Designing a minibinder against a putative viral nuclease

This site on a putative nuclease from a viral metagenome mixes aromatic and aliphatic side chains with lysines and arginines. A binder faced the problem of covering greasy surface while accommodating the positive charges beside it.

Target sequence: MIVIDIFEPKNIVHLIKELGIPVIQKKLDVGDYAWANIGVERKSSQDFFSSIWSREPEHNLFSQLYQLKQYEIPILIIQGNLFTQFKYVGRKRVSIPAKEYKMRIKTAYTILSKLPIRYKIYHYIVPNLSSFVQLVHSLYLNTLDTESYAPVKRKGKTLPEIKENMICCIPGFGRKTSRALLEEIPSIKELCNILESEFYYPRLEEKIGVKKSSKLRECLTK

Starting 90-residue minibinder: SIKDWMDEEIAKNVKMLMLFDVEEYIKVILEKAKKAGSKKDMKKAKKQIKKLLKDYKEKFAELLNFFKVPGADELIKEFNKELKKMEKKV

Backbone model:
Amino acid sequence: MIVIDIFEPKNIVHLIKELGIPVIQKKLDVGDYAWANIGVERKSSQDFFSSIWSREPEHNLFSQLYQLKQYEIPILIIQGNLFTQFKYVGRKRVSIPAKEYKMRIKTAYTILSKLPIRYKIYHYIVPNLSSFVQLVHSLYLNTLDTESYAPVKRKGKTLPEIKENMICCIPGFGRKTSRALLEEIPSIKELCNILESEFYYPRLEEKIGVKKSSKLRECLTK
Amino acid sequence: SIKDWMDEEIAKNVKMLMLFDVEEYIKVILEKAKKAGSKKDMKKAKKQIKKLLKDYKEKFAELLNFFKVPGADELIKEFNKELKKMEKKV
Repeated sequence: MIVIDIFEPKNIVHLIKELGIPVIQKKLDVGDYAWANIGVERKSSQDFFSSIWSREPEHNLFSQLYQLKQYEIPILIIQGNLFTQFKYVGRKRVSIPAKEYKMRIKTAYTILSKLPIRYKIYHYIVPNLSSFVQLVHSLYLNTLDTESYAPVKRKGKTLPEIKENMICCIPGFGRKTSRALLEEIPSIKELCNILESEFYYPRLEEKIGVKKSSKLRECLTK
Repeated sequence: SIKDWMDEEIAKNVKMLMLFDVEEYIKVILEKAKKAGSKKDMKKAKKQIKKLLKDYKEKFAELLNFFKVPGADELIKEFNKELKKMEKKV
């Protein structure tokens, strides 16, 4: 299920629904599209440039990206041509002089290079609305299949969550496999005892396989 | 905090982009006044340009101060100097 901000274009919402994705439309305080732990800000290439020095925080690029960090996976998707040869001055469409054009490109790459490195924000540039929908669909499908092997960035609030986070640090153990292990062996001390036991270790090895049991033993008993 | 999100490098680029915008706005205002052809229209255009320059001066300073940009005072001084040069050419 994708939550879509009420002000997003109706034709985008229609196309997403046609892909078989459940949609809820409501006012989003932050971002334009949200599902699972993902938040997406959609910007036209023109809005990207005009938002750089907007006075109003709700329309300023950096203020919007700062707020987007509330999502565990913040994504900026720019739709359109960053290399456009025109801009608007009031209502008049004017050609961009070569000196200004070079500075616009320099500024865009200065910002885009900082997104993954300094801000920890993913970004994509797509040429049109159809490509935007296709990218959202692919991102959505990838969230349905993921067992996370990424470093756990959220602190666990409950004791079971803390134990899951500890096991998730071991290579080969995602959220699902760590949870399954702890359902059978809820005590980390007992797990360590099993891993050191010549009598019980073969039973664990039979249940979870040689690679996983060996890695557990290596990480927890050596 | 939000205050390190607009660094000095970005702020220097923004300064130049805003100066390009001001320059184009002045050109559009003067072209409209020249087409109209009267001293009254030219006087009105100069008043519009003064308002434009005041607005951009405030906008740039507010932006850099909001994000607490390193070296903001020098960048604001440079921006205002360039705006003054543009006003003198009108």

In the starting model, the binder's N-terminal loop lay against target Y66 and Y119. Helix 1 ran from target F62 and K114 past W53 and M103 to the strand residues around V89, while helix 2 met target W53, R55 and N60. All complexes here were modeled, and every binding outcome is a prediction drawn from them, not a measurement.

Variant 1. The binder received W5Y, L17P and E62D. Loop residue W5 had touched target L65, Y66, K69, Y119 and I121; L17 in helix 1 had met target W53, M103, R104 and T107; E62 in helix 2 had paired with target R55. The set was predicted to be strongly deleterious. Y5 and D62 kept much of their hold, but P17 reached only target W53 and E100. Proline, which disrupts helical hydrogen bonding, was the likeliest cause.

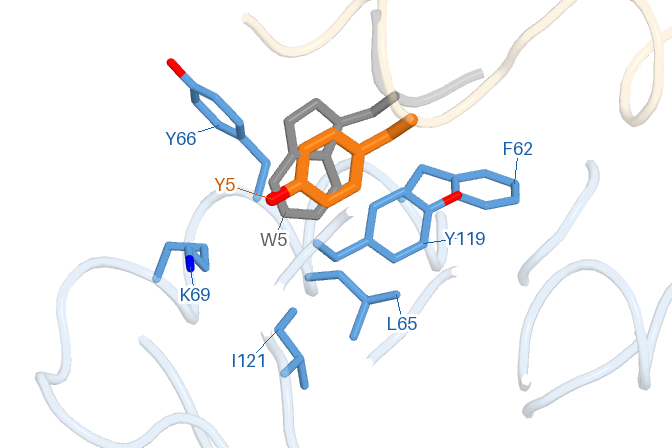
Binder W5Y near target L65, Y66 and Y119, with the old side chain gray, the new one orange and target residues blue. Dashes in these pictures mark polar contacts in a single prediction; the text goes by what most predictions agree on, which may be fewer bonds.

Variant 2. I10G, Y25M and V28L all fell in helix 1. I10 had rested against target F62, I111 and K114, Y25 against target V89 and the G90 backbone, and V28 against target K92. Predicted binding diminished sharply. No reliable placement of the binder emerged, though glycine may have both uncovered target F62 and loosened the helix.

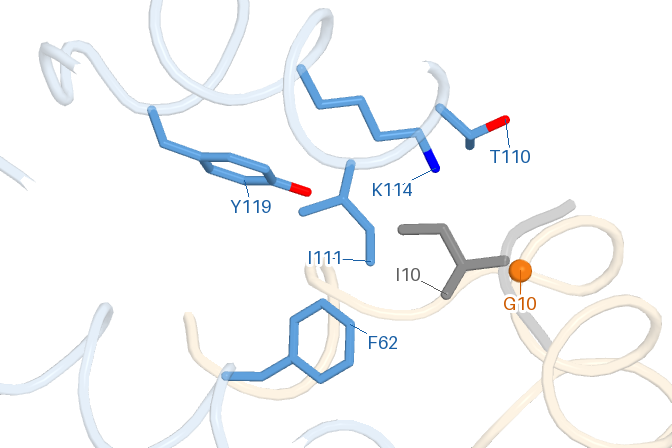
Binder I10G with target F62, I111 and K114.

Variant 3. L17W and D21F in helix 1 accompanied F67H in helix 2. L17 had adjoined target W53 and M103, D21 had formed a salt bridge with target K87, and F67 had touched target N60 and F62. The mutations were predicted to diminish binding greatly. W17 reached target F49 and hydrogen-bonded to T107, F21 met target W53, and H67 hydrogen-bonded to target N60. However, binder N13 lost target M103 and T107, suggesting that the added bulk displaced helix 1.

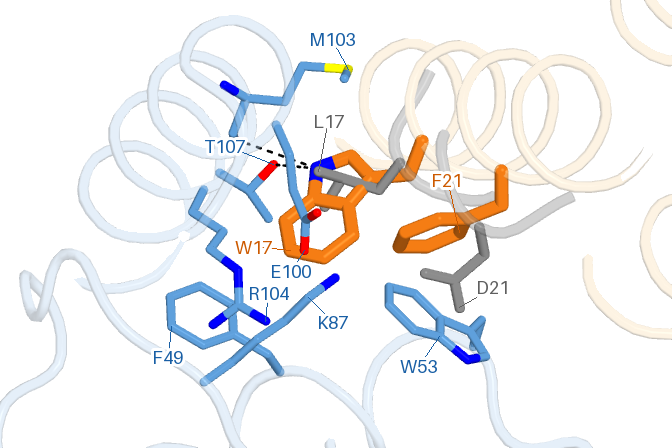
Binder L17W and D21F among target F49, W53, K87 and T107.

Variant 4. This variant combined L17V, E24D and L63K. Both leucines had contacted target W53, L63 doing so from helix 2, while E24 had lain against target V89 and V94. The prediction was strongly deleterious, and the complex could not be modeled with confidence. Valine's short reach and poor helix propensity, or a new charge beside target W53, could have been responsible.

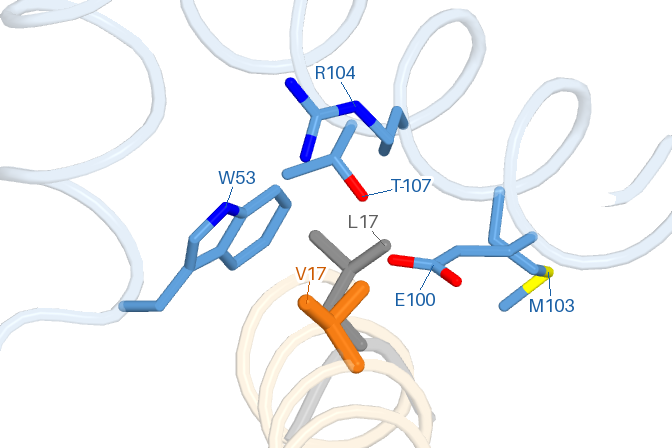
Binder L17V with target W53, M103, R104 and T107.

Variant 5. I10A, F20T and E62V altered the binder's contacts with target F62, the target K99/E100/M103 patch and target R55, respectively. Binding was predicted to diminish steeply. No dependable pose was available to explain this, but shrinking two hydrophobic side chains while removing a salt bridge plausibly left too little interface.

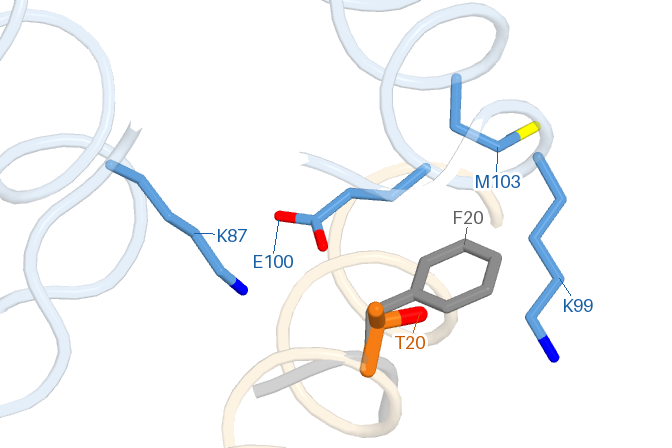
Binder F20T with target K99, E100 and M103.

Variant 6. W5F and I10N came with K34R. W5 had sat by target Y66 and I10 by target F62, whereas K34 had no stable partner. The combination was predicted to be neutral, so the starting design remained the running best. F5 retained the backbone hydrogen bond to target Y119, and N10 still touched target F62 while hydrogen-bonding to K114 and Y119. Those bonds may have compensated for lost hydrophobicity, as glycine and alanine could not.

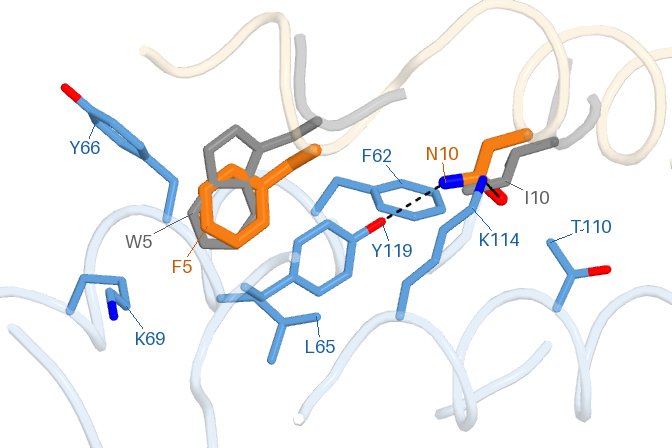
Binder W5F and I10N near target F62, Y66, K114 and Y119.

Variant 7. The mutations were I2V and D7Y in the loop and E31K in helix 1. I2 had touched target S63 and Y66, D7 had paired with target K114 and R118, and E31 with target K92. Together they were predicted to be deleterious. V2 kept only target Y66, Y7 leaned on target K114, R118 and Y119, and K31 put a positive charge beside target K92. Lost charge complementarity was the probable cost.

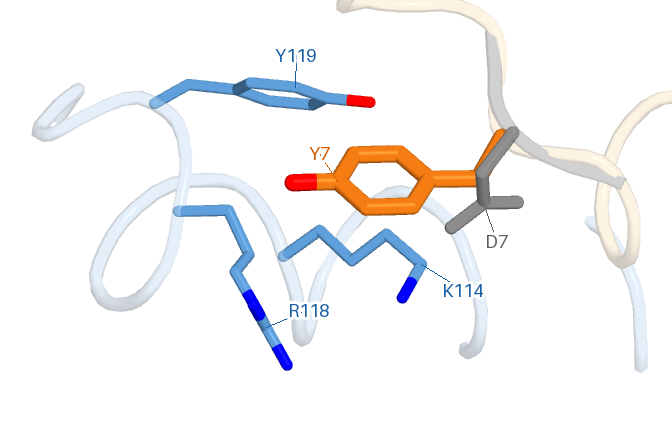
Binder D7Y beside target K114, R118 and Y119.

Variant 8. S1K, E9G and D21E were made together. S1 had grazed target Y66, E9 had touched target T110 and paired with K114, and D21 had paired with target K87. This set was predicted to diminish binding. K1 stayed peripheral, G9 made no lasting contact, and E21 switched to a hydrogen bond with target W53. Lost salt bridges and a flexible glycine within helix 1 may both have contributed.

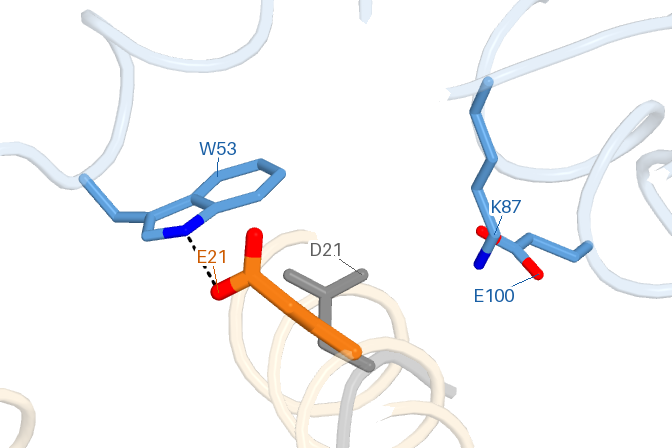
Binder D21E with target W53, K87 and E100.

Variant 9. E9L joined D55G and L63F in helix 2. E9 had engaged target T110 and K114, D55 had held target R55 through a salt bridge and a backbone hydrogen bond, and L63 had touched target W53. The predicted effect was deleterious. L9 kept target T110 and F63 kept target W53, but G55 lost its partner. Removing acids from a basic site again offered a plausible explanation.

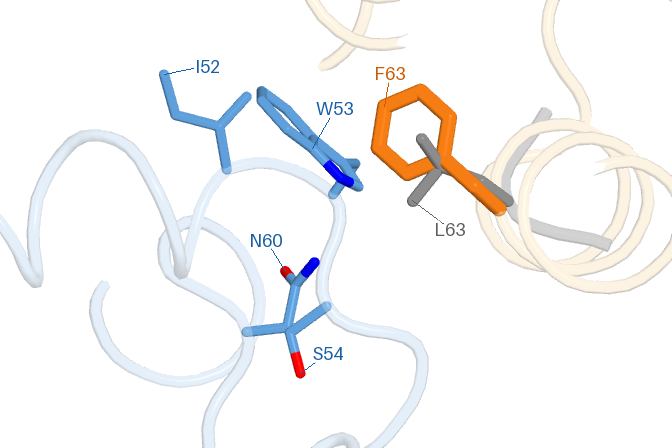
Binder L63F near target I52, W53, S54 and N60.

Variant 10. S1Y, M18L and F20Q replaced residues that had, in turn, brushed target Y66, contacted target W53, and covered target K99, E100 and M103. They were predicted to be highly deleterious. Y1 and L18 kept the same partners, but Q20 retained only target E100, and binder W5 lost its backbone bond to target Y119. The missing ring at position 20 was the leading suspect.

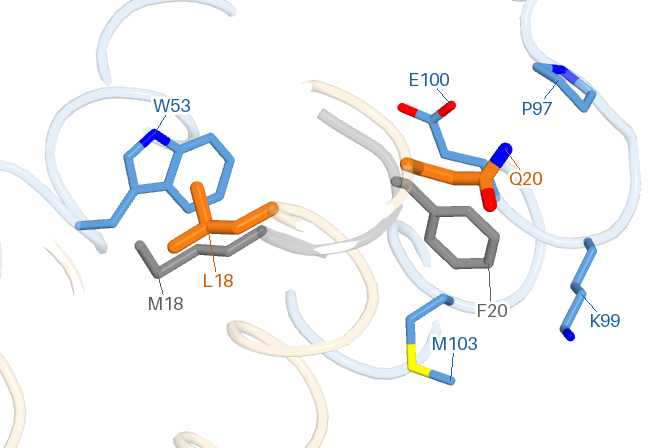
Binder F20Q and M18L with target W53, K99, E100 and M103.

Variant 11. Helix 1 took N13H, F20Y and Y25S. N13 had touched target M103 and T107, F20 the target K99/E100/M103 patch, and Y25 target V89 and G90. The prediction was neutral, and the mutations were not retained. H13 added target K106 and T110, hydrogen-bonding to both T107 and T110; Y20 preserved the ring's contacts; S25 had no consistent partner. Gains at position 13 may have offset losses along the target's strands.

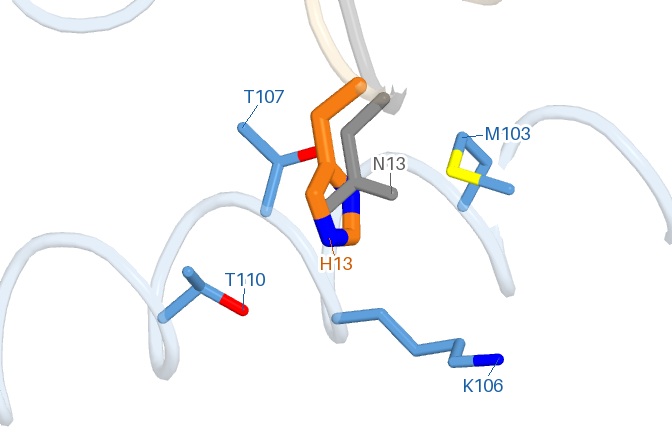
Binder N13H facing target M103, K106, T107 and T110.

Variant 12. D7H, F20L and V28L changed the acid between target K114 and R118, the ring over target M103, and the valine against target K92. A strongly deleterious effect was predicted. H7 hydrogen-bonded to target K114 without either salt bridge, L20 missed target M103, and L28 moved to target V89 as binder E31 lost target K92. Leucine seemed a poor substitute for the ring, although the lost ion pairs could also explain the result.

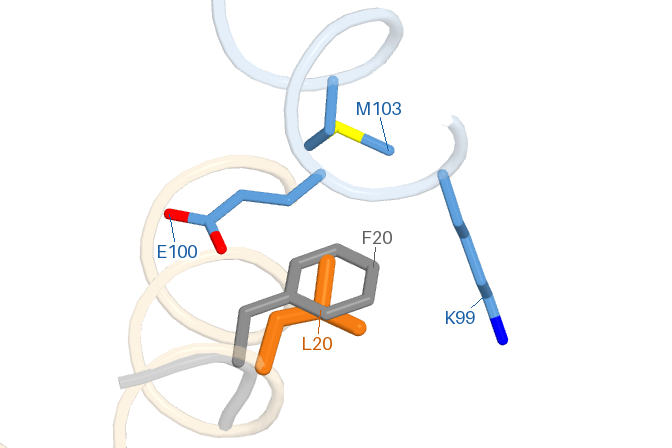
Binder F20L against target K99, E100 and M103.

Variant 13. M18G, V28K and F67Y were introduced where M18 had met target W53, V28 target K92, and F67 target N60 and F62. Modeled binding diminished greatly. Y67 gained hydrogen bonds to target N60 and S63, but G18 scarcely reached target W53 and K28 only skimmed target V89. Binder L17 also lost target W53, so glycine may have unsettled the middle of helix 1.

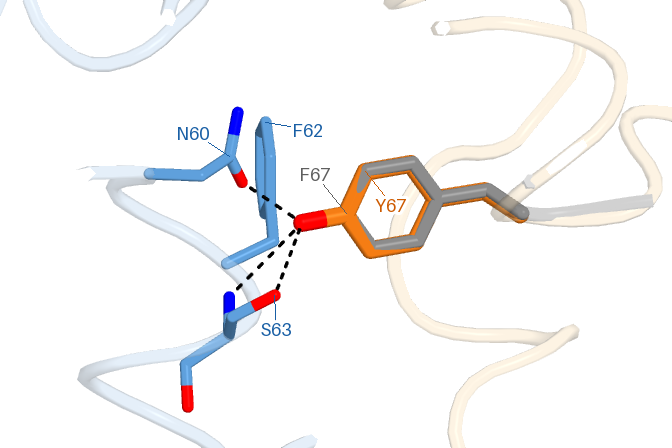
Binder F67Y beside target N60, F62 and S63.

Variant 14. The binder carried M6F, L17F and L63M. Loop residue M6 had touched target F62, and both leucines had bordered target W53. The variant was predicted to be severely deleterious. All three replacements kept their partners, so the contacts did not explain the outcome, though crowding at position 17 would agree with variant 3.

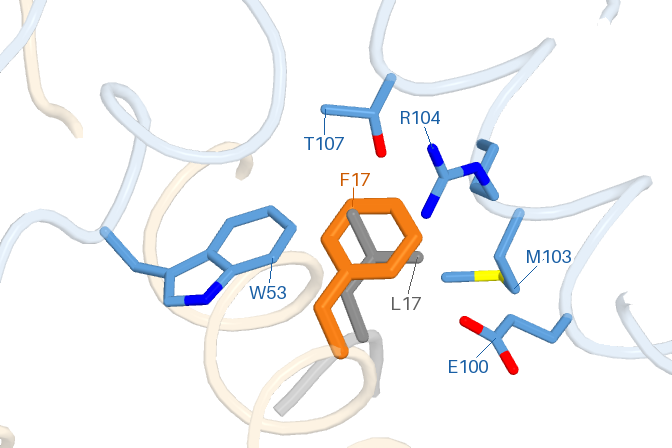
Binder L17F among target W53, M103, R104 and T107.

Variant 15. W5Y, N13H and Y25R were combined. W5 had occupied the surface around target Y66 and Y119, N13 had met target M103 and T107, and Y25 target V89 and G90. The set was predicted to boost binding and became the running best. Y5 kept target L65, Y66 and the Y119 backbone bond, H13 again hydrogen-bonded to target T107 and T110, and R25 had no settled contact. Histidine's polar ring plausibly suited the two threonine hydroxyls, but it had also appeared in a neutral variant and could not take sole credit.

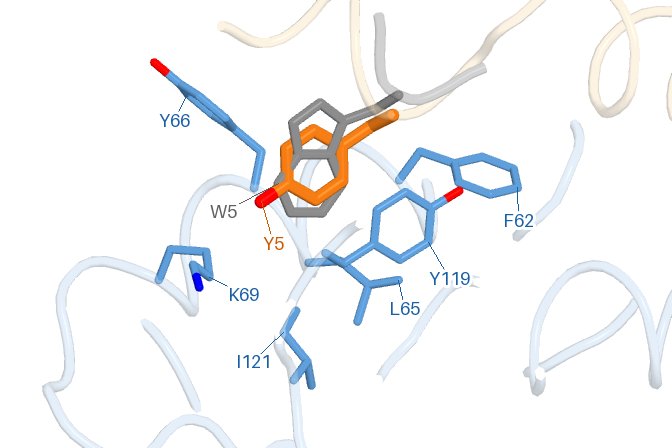
Binder W5Y with target L65, Y66, K69 and Y119.

Variant 16. L17I, D21G and F67L were made on the new running best. There, L17 had touched target I52, W53, R104 and T107, D21 target W53, and F67 target N60, F62 and S63. They were predicted to be neutral and were left behind. I17 contacted target W53, M103 and R104, G21 lost contact, and L67 kept target N60 and F62. Position 17 apparently accepted an aliphatic side chain of leucine's size.

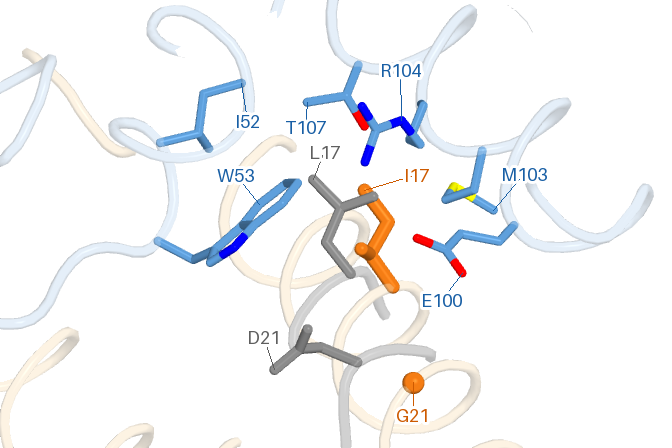
Binder L17I and D21G near target I52, W53, M103 and R104.

Variant 17. E9D, H13D and L63I replaced the partners of target T110 and K114, of the target helix from M103 to T110, and of target W53, respectively. Predicted binding was essentially unchanged, and the running best stood. D9 disengaged, while D13 formed a salt bridge with target K106 and kept a hydrogen bond to T107; I63 stayed on target W53. The new ion pair may have balanced those lost at binder positions 7 and 9.

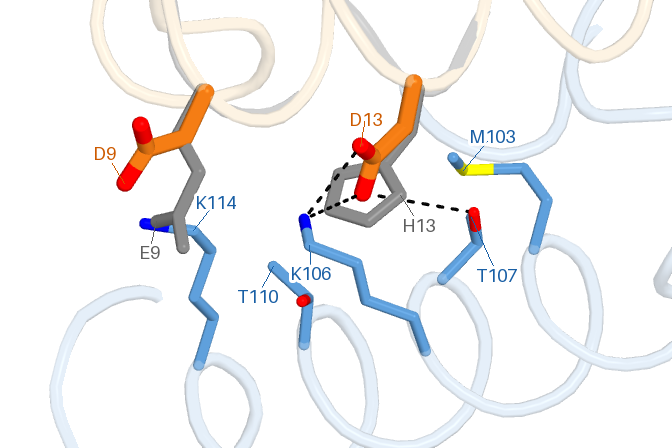
Binder H13D and E9D with target K106, T107, T110 and K114.

Variant 18. V14A and E24S in helix 1 came with K59R in helix 2. V14 had lightly brushed target I52 and W53, E24 had touched target V89, and K59 target W53 and R55. The combination was predicted to be beneficial and was carried forward. A14 remained marginal, S24 hydrogen-bonded to target K87, and R59 lay against target R55 despite their like charges. Binder R25 gained target V89, and binder V28 and E31 regained target K92. Better seating on the strands may have outweighed binder L17's loss of target R104 and T107, though no mutation was tested alone.

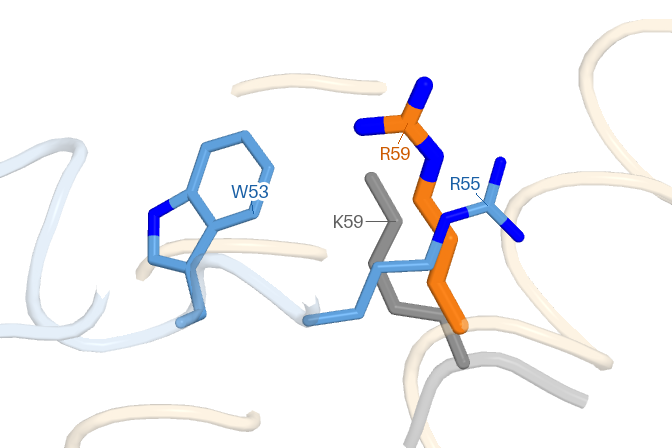
Binder K59R beside target W53 and R55.

The best design overall was variant 18, which carried W5Y, N13H, V14A, E24S, Y25R and K59R. It was predicted to bind better than the start, with a confidently modeled interface.

Final sequence: SIKDYMDEEIAKHAKMLMLFDVESRIKVILEKAKKAGSKKDMKKAKKQIKKLLKDYKERFAELLNFFKVPGADELIKEFNKELKKMEKKV

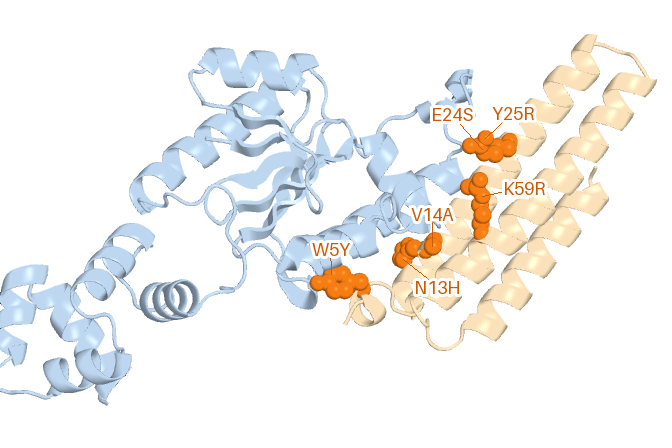
The final complex, with the target pale blue, the binder pale orange and side chains that differ from the start shown as orange spheres.

Because mutations always came in groups, the target's preferences remained inferences. The predictions favored an intact binder helix 1, with leucine or isoleucine at position 17 against target W53 and phenylalanine or tyrosine at 20 over target K99, E100 and M103. Binder position 10 suited isoleucine or a hydrogen-bonding asparagine that still reached target F62, and position 5 accepted tryptophan, phenylalanine or tyrosine near target Y66 and Y119. At binder position 13, histidine or aspartate provided hydrogen bonding to target T107, and at 63, leucine or isoleucine suited target W53.

Around that core, the predictions favored keeping binder acids 7, 9, 31, 55 and 62 opposite the target's lysines and arginines, although some salt bridges appeared exchangeable. They disfavored variants with proline, valine or an aromatic ring at binder position 17, a nonaromatic residue at 20, glycine at 9, 10 or 18, or several acids removed together. Extra hydrogen bonds at the edge did not rescue predicted binding when the central hydrophobic contacts were disturbed.